The target was a PilZ domain-containing protein from Sphingobium.

Target sequence: MSYNEGDSPRSGGRDSMFLLAILRDVQGKELGKAIVRNLSATGMLAEGSFDLKRGDIVRFALGQAGELSGEVMRVEEGRCGIQFHREIDPAAARRRIGSRAPSAASPQTLKK

Starting nanobody, numbered sequentially along the chain: QVQLVESGGGLVQAGGSLRLSCAASGYTSSFQLMGWFRQAPGKEREGVAAMLVDSGTTLYADSVKGRFTISRDKGKNTVYLQMDSLKPEDTATYYCAALIVDYDYNNIYQWGQGTQVTVSS

In silico complex, binder last:
Amino acid sequence: MSYNEGDSPRSGGRDSMFLLAILRDVQGKELGKAIVRNLSATGMLAEGSFDLKRGDIVRFALGQAGELSGEVMRVEEGRCGIQFHREIDPAAARRRIGSRAPSAASPQTLKK
Amino acid sequence: QVQLVESGGGLVQAGGSLRLSCAASGYTSSFQLMGWFRQAPGKEREGVAAMLVDSGTTLYADSVKGRFTISRDKGKNTVYLQMDSLKPEDTATYYCAALIVDYDYNNIYQWGQGTQVTVSS
């Protein structure tokens, strides 16, 4: 693969781990699952099968960066480029690697 | 409740081939991606190959493109990594992983114990 992406600023985060995002429309309907690539503070490349077009608004969550929305900026077969509506820390998006089996503790999370 | 068991590792000469298998058991219906990672001594763990369970979409690290192939048995929770044209640089512990996105949208990995691949010159 060539290095034609040389102008992307690196704000942290590495592509050594695969990251999965579930893409949803603005009504919350699941559109599909994507492997996240080229993650930056402002956007990502989402690989998968989706019925999306430029200008569509999608919602998703990325690890500790939390829930986000973004706009589809370009569409290619099997992938799309998404620009986030807010900046994120890419390292936070990749956090959550590891096991997850808390004991029978009741959820104490605050719902808003 | 979930176990991932790798097999197929071993010692092989450069230019040779190996096939790794990962059998998943337990509560596997929620897996959304299965894949392979590797870690050489003194290095960070890196993704090697992954496959989305629903669509079959695959992704490979550039360092293994054209040499490694991920595949999956239909109807079974077994994923394979065919490794051809092996190089000494491929020497590492290889881990199977399965990925779940939970109700809070966290990416949660389930890991196997690893299988050693050693490529001698």

All structures and binding changes described here are a computational model's predictions, not experimental observations.

## Step 1: L52N + N107Q + I108V

For the L52N + N107Q + I108V variant, the interface was predicted to bind worse than that of the starting design, which remained the working design. L52 in CDR2 had rested against the target's K33 and I35. In CDR3, N107 had touched the target's L19 and L20 and hydrogen-bonded to the L20 backbone, while I108 had grazed its R96. The variant could not be placed reliably, and no single edit could be blamed.

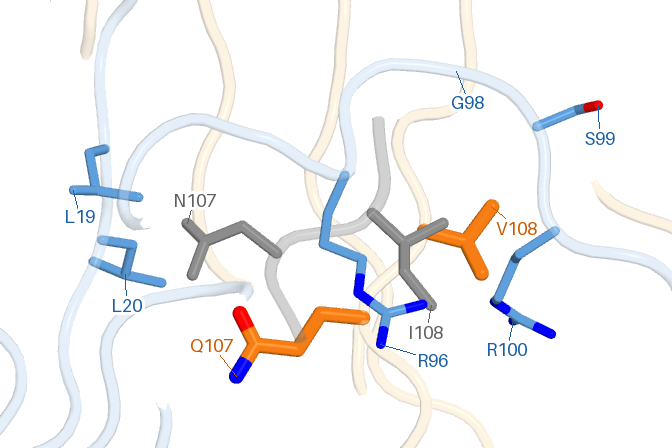
N107Q and I108V laid onto the earlier pose near the target's L19, L20 and R96, with old side chains gray, new ones orange and target residues blue. Each close-up shows one of several predicted models, with close polar atoms joined by dashes; some don't hold up in repeat predictions, and the text doesn't count them.

## Step 2: I108T

The I108T variant was modelled as about as good a binder as the working design and was not kept. Threonine's hydroxyl turned a glancing contact with the target's R96 into a hydrogen bond. The binder also shifted, and the new bond brought no evident net gain.

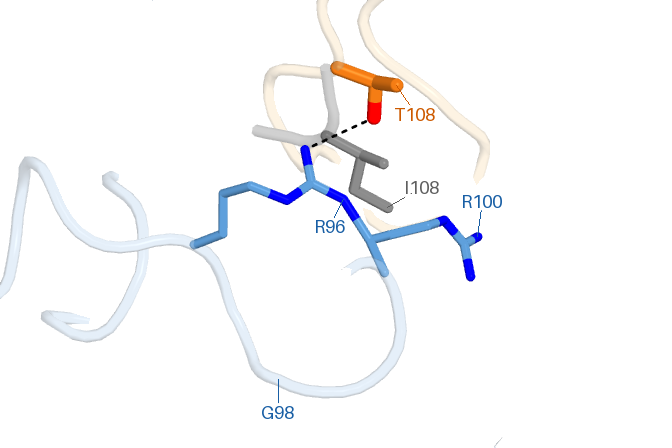
I108T beside the target's R96, G98 and R100.

## Step 3: Y105E

With Y105E, binding was predicted to be better, and the edit was carried forward. Y105 in CDR3 had leaned on the target's A61. Glutamate retained that contact, reached I22 and formed a salt bridge with R24, a charge pairing that plausibly drove the gain. As the binder resettled, its L33 met the target's L20 and its N106 hydrogen-bonded to the I97 backbone. Less favorably, its N107 left the target's L19, and its K65 approached the like-charged R37.

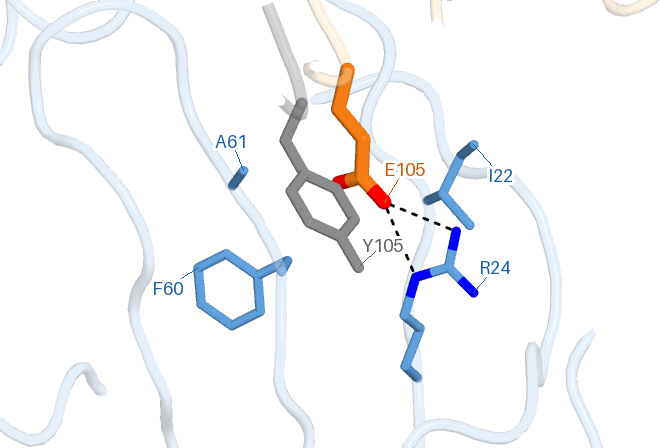
Y105E among the target's I22, R24, F60 and A61.

## Step 4: N107Q

Under N107Q alone, recognition of the target was expected to continue largely unaltered, so the working design stood. The longer amide still touched the target's L20 and hydrogen-bonded to its backbone. In the adjusted pose, the binder's L52 gained the target's A34, while E105 lost A61 and N106 lost its hold on R96 and I97. Either amide apparently served here.

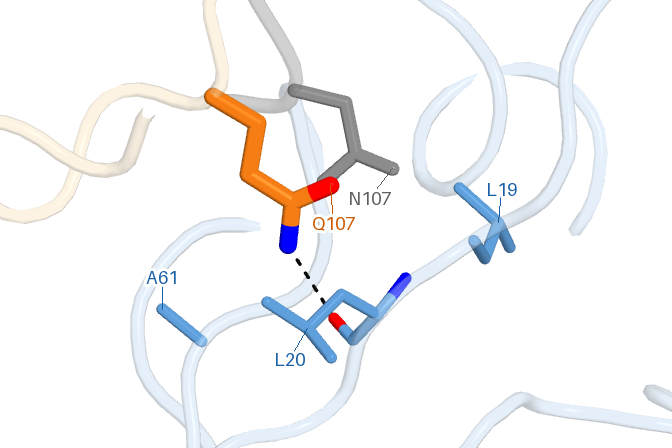
N107Q near the target's L19, L20 and A61, with the old binder laid onto the new pose.

## Step 5: N107D

The N107D variant showed weaker predicted binding and was dropped. No dependable pose emerged. Aspartate resembles asparagine in size but is charged and has no side-chain hydrogen to donate. Since glutamine had been tolerated, the target's L20 backbone and its nonpolar surroundings probably favored a neutral amide.

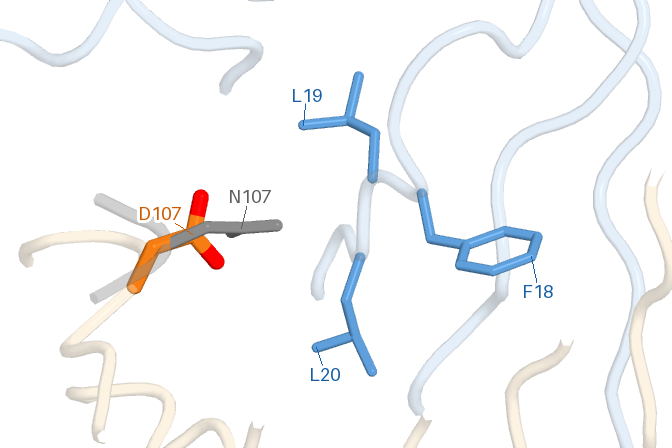
N107D laid onto the earlier pose near the target's F18, L19 and L20.

## Step 6: Q32D

For Q32D, the modelled interface bound better, and the edit joined the working design. Q32 in CDR1 had lain against the target's L20 and K33. Aspartate gave up L20 but made a salt bridge with K33, a lysine already paired with the binder's D54. The accompanying movement brought the binder's V101 against K33 and drew its K65 away from the target's R37, although L59 lost the target's F18. Better charge matching was the likely benefit.

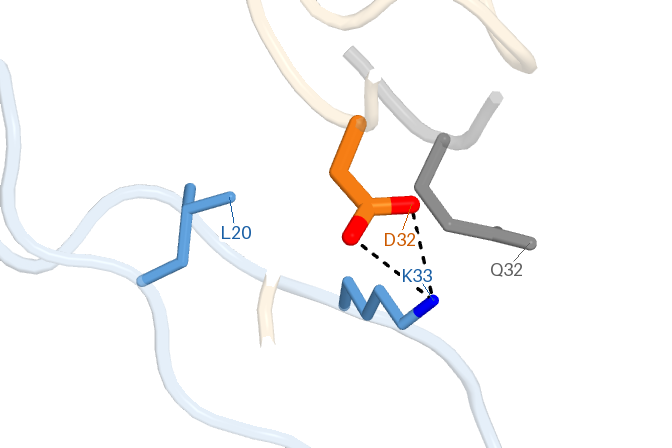
Q32D beside the target's L20 and K33.

## Step 7: V101L

The V101L variant was computed to be a better binder and became the working design. Both valine and leucine at this CDR3 position contacted the target's L20, I22 and K33, and the binder's L52 gained contact with K33 as the pose adjusted. With its partners unchanged, the longer leucine presumably fitted more snugly against the two aliphatic residues and the lysine's hydrocarbon stem.

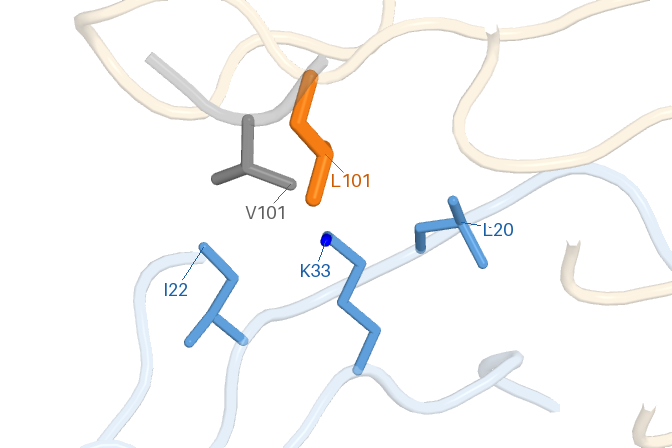
V101L against the target's L20, I22 and K33.

## Step 8: L52I

With L52I, predicted binding was comparable, and leucine stayed. Isoleucine preserved the contacts with the target's L20, K33 and I35 and added A34. This largely nonpolar stretch of strand seemed to accept either branching pattern.

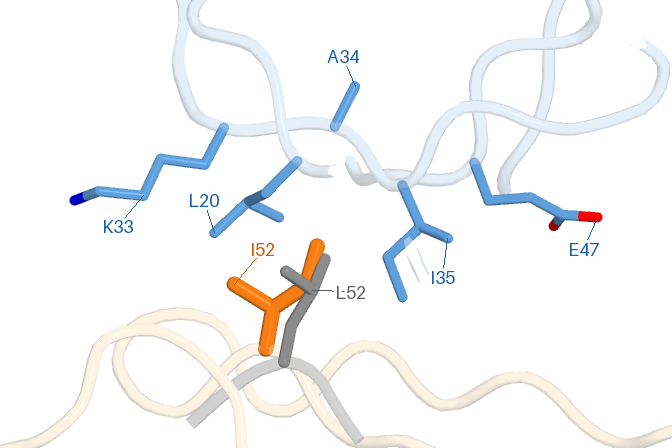
L52I among the target's L20, K33, A34, I35 and E47.

## Step 9: D104G

Under D104G, recognition was predicted to deteriorate, and the edit was discarded. D104 in CDR3 had only brushed the target's I97, and glycine made no lasting contact. The binder moved, separating its L52 from the target's L20. So faint an original contact hardly explained the loss, but glycine may have loosened the loop.

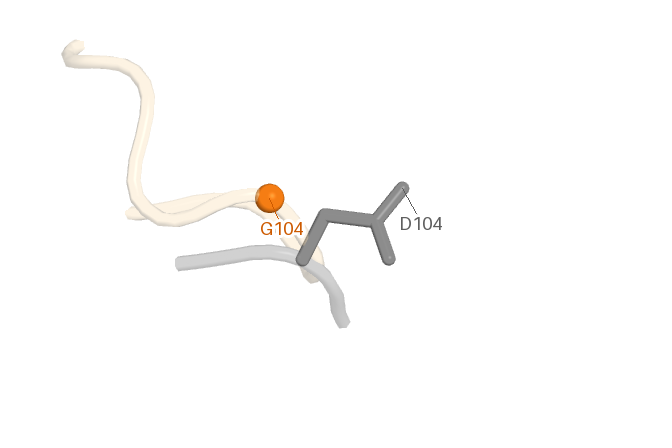
D104G with the old binder laid onto the new pose and no target residue close enough to draw.

## Step 10: G35Y

The G35Y variant showed weaker modelled binding and was set aside. G35 in CDR1 had scarcely reached the target's F18, whereas tyrosine pressed against both M17 and F18. The binder's R45 also met M17, but its F37 lost the target's F18 and its L101 lost K33. The large ring probably took up room that F18 needed, pushing established partners apart.

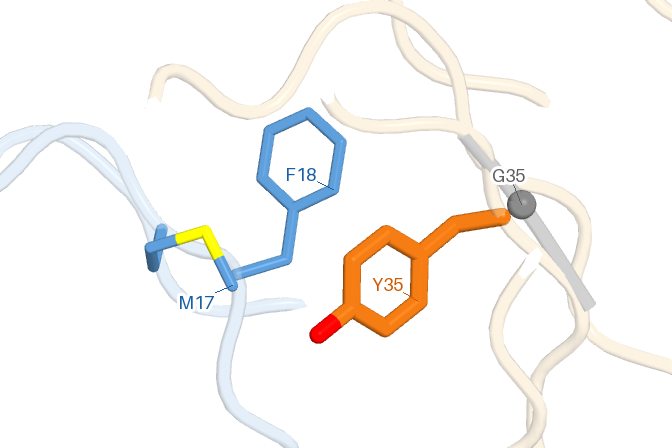
G35Y beside the target's M17 and F18, with the old binder laid onto the new pose.

## Step 11: D102N

For D102N, the interface was predicted to bind far worse, and the working design was retained. Neither side chain at this CDR3 position touched the target consistently. The binder nevertheless shifted, its L101 reaching the target's A21 and its L52 losing L20 and K33. Direct contacts did not account for so large an effect. The carboxylate may have supported the loop's shape or a favorable overall charge.

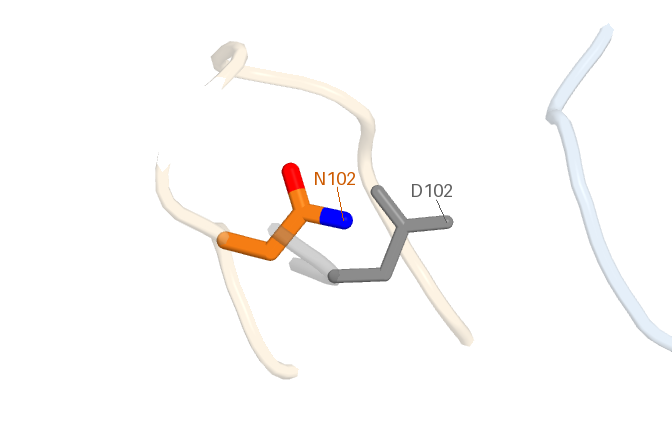
D102N, with no target residue close enough to draw.

## Step 12: D54Y + L59Y + L101Y

The D54Y + L59Y + L101Y variant was a far worse binder in the model and was not adopted. D54 in CDR2 had formed a salt bridge with the target's K33, nearby L59 had contacted its M17, I35, R37 and E47, and L101 had covered its L20, I22 and K33. The variant had no trustworthy pose. Lost charge and crowding by the rings were both plausible causes but could not be separated.

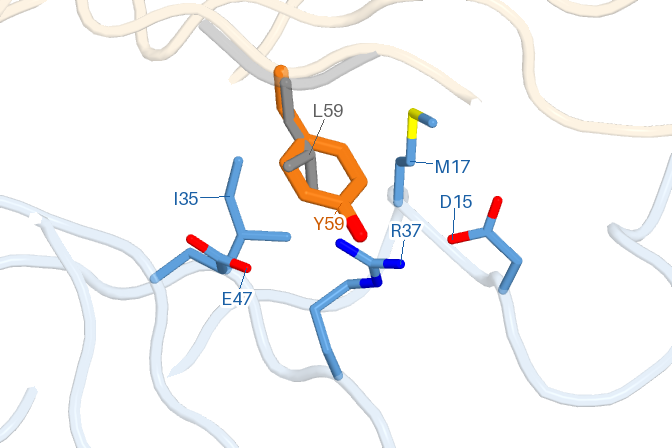
L59Y laid onto the earlier pose near the target's D15, M17, I35, R37 and E47.

## Step 13: G35N + T57S + D104N

With G35N + T57S + D104N, computed binding was far poorer, and none of the edits was kept. N35, like glycine, only skimmed the target's F18. Serine at CDR2 position 57 lost threonine's contact with the target's G48, and N104 lost the faint contact with I97. The pose changed, but these small losses explained little. Positions 35 and 104 had each fared badly when altered before, so either could have contributed.

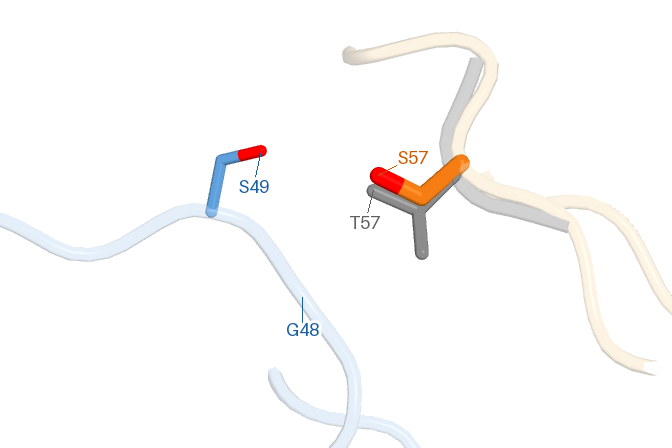
T57S near the target's G48 and S49, with the old binder laid onto the new pose.

## Step 14: L52S + E105R + I108V

Under L52S + E105R + I108V, recognition was expected to deteriorate sharply, leaving the working design unchanged. Serine kept only a trace of contact with the target's I35, where leucine had spanned L20, K33 and I35. Arginine abandoned the target's I22 and R24 for a salt bridge with E67, and valine lost isoleucine's contact with R96. In the altered pose, the binder's D32 met the target's L20 and its L101 left K33. The replacement salt bridge evidently did not offset the combined losses.

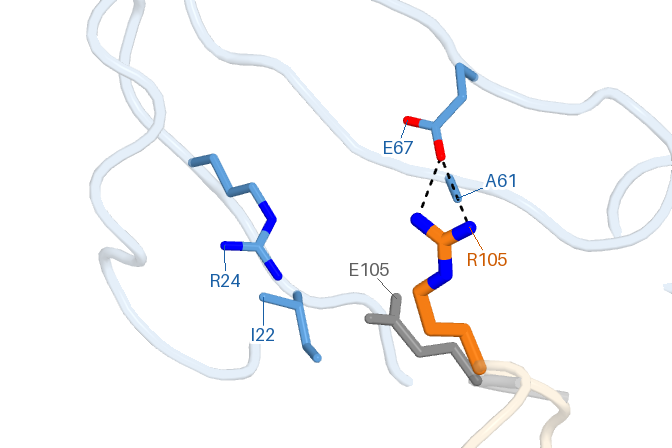
E105R among the target's I22, R24, A61 and E67.

## Step 15: L52I + Y103E + Y109T

The L52I + Y103E + Y109T variant showed stronger predicted binding, and all three edits were carried forward. Isoleucine again added the target's A34. In CDR3, position 103 had no persistent target contact before or after, while T109 still touched the target's F18 but lacked tyrosine's hydrogen bond to its backbone. Because L52I alone had made little difference, the gain probably involved the other edits or the combination. The pose moved, but the contacts offered no clear explanation.

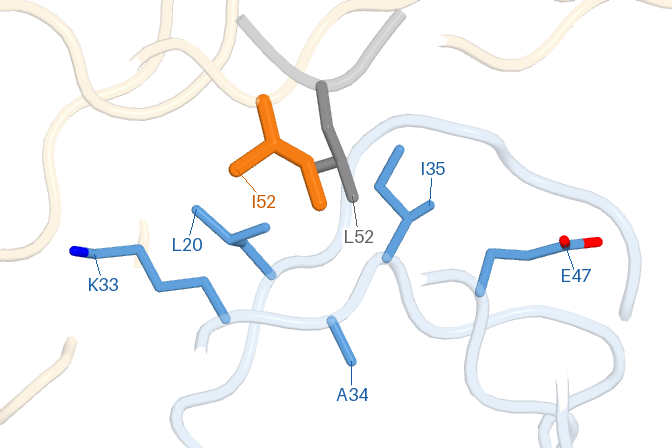
L52I beside the target's L20, K33, A34, I35 and E47.

## Step 16: A97G

For A97G, the modelled interface bound far worse, and alanine was retained. A97, at the base of CDR3, had contacted the target's F18, which glycine no longer held. As the binder moved, its I52 lost the target's L20 and A34, and its L59 lost M17. The methyl group likely helped seat F18, and glycine's flexibility may have added to the cost.

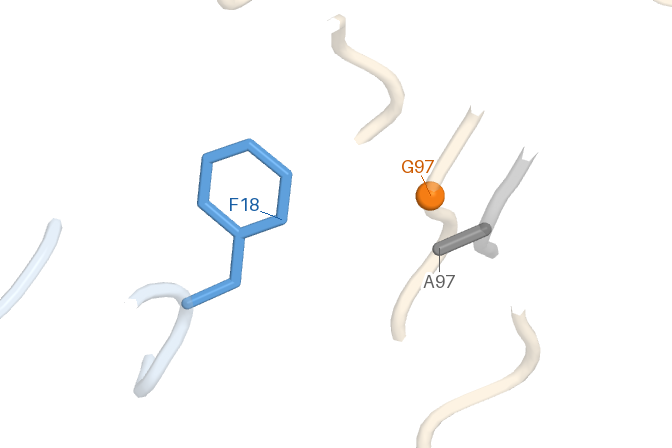
A97G beside the target's F18.

## The final design

The best design carried Q32D + L52I + V101L + Y103E + Y105E + Y109T. It was predicted to bind far better than the start, with a confidently modelled interface.

Final sequence: QVQLVESGGGLVQAGGSLRLSCAASGYTSSFDLMGWFRQAPGKEREGVAAMIVDSGTTLYADSVKGRFTISRDKGKNTVYLQMDSLKPEDTATYYCAALILDEDENNITQWGQGTQVTVSS

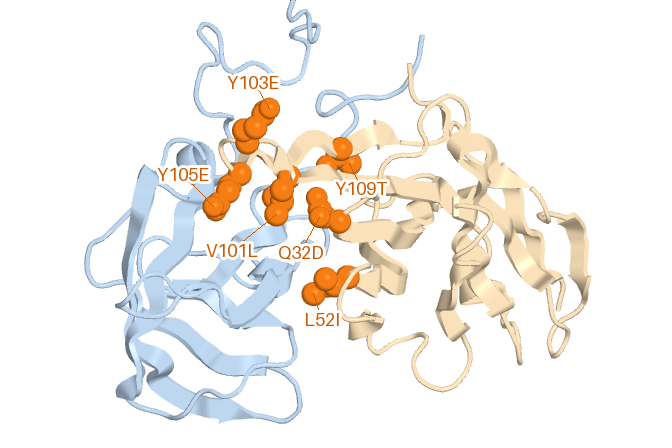
The final complex, with the target pale blue, the binder pale orange and side chains that differ from the start as orange spheres.

## What the target wanted

The predictions favored a closely fitted nonpolar center. The binder's L33, F37, A50, A97, L99 and T109 surrounded the target's F18, where a methyl at position 97 and glycine at 35 did best. Along the target's L20, I22 and I35, the preference was for aliphatic side chains: leucine or isoleucine at binder position 52, and leucine over valine at 101, with L59 alongside.

Around that center, the predictions favored acids facing the target's basic residues, with D32 and D54 at K33 and E105 at R24. Binder position 107 suited a neutral amide that could hydrogen-bond to the target's L20 backbone. D102 and D104 were best retained despite little direct contact.

The edits to avoid were tyrosine at 35, glycine at 97 or 104, asparagine at 102 and aspartate at 107. Small polar residues at 52, arginine at 105 and tyrosines at 54, 59 and 101 were also suspect, although they were tried only in combinations.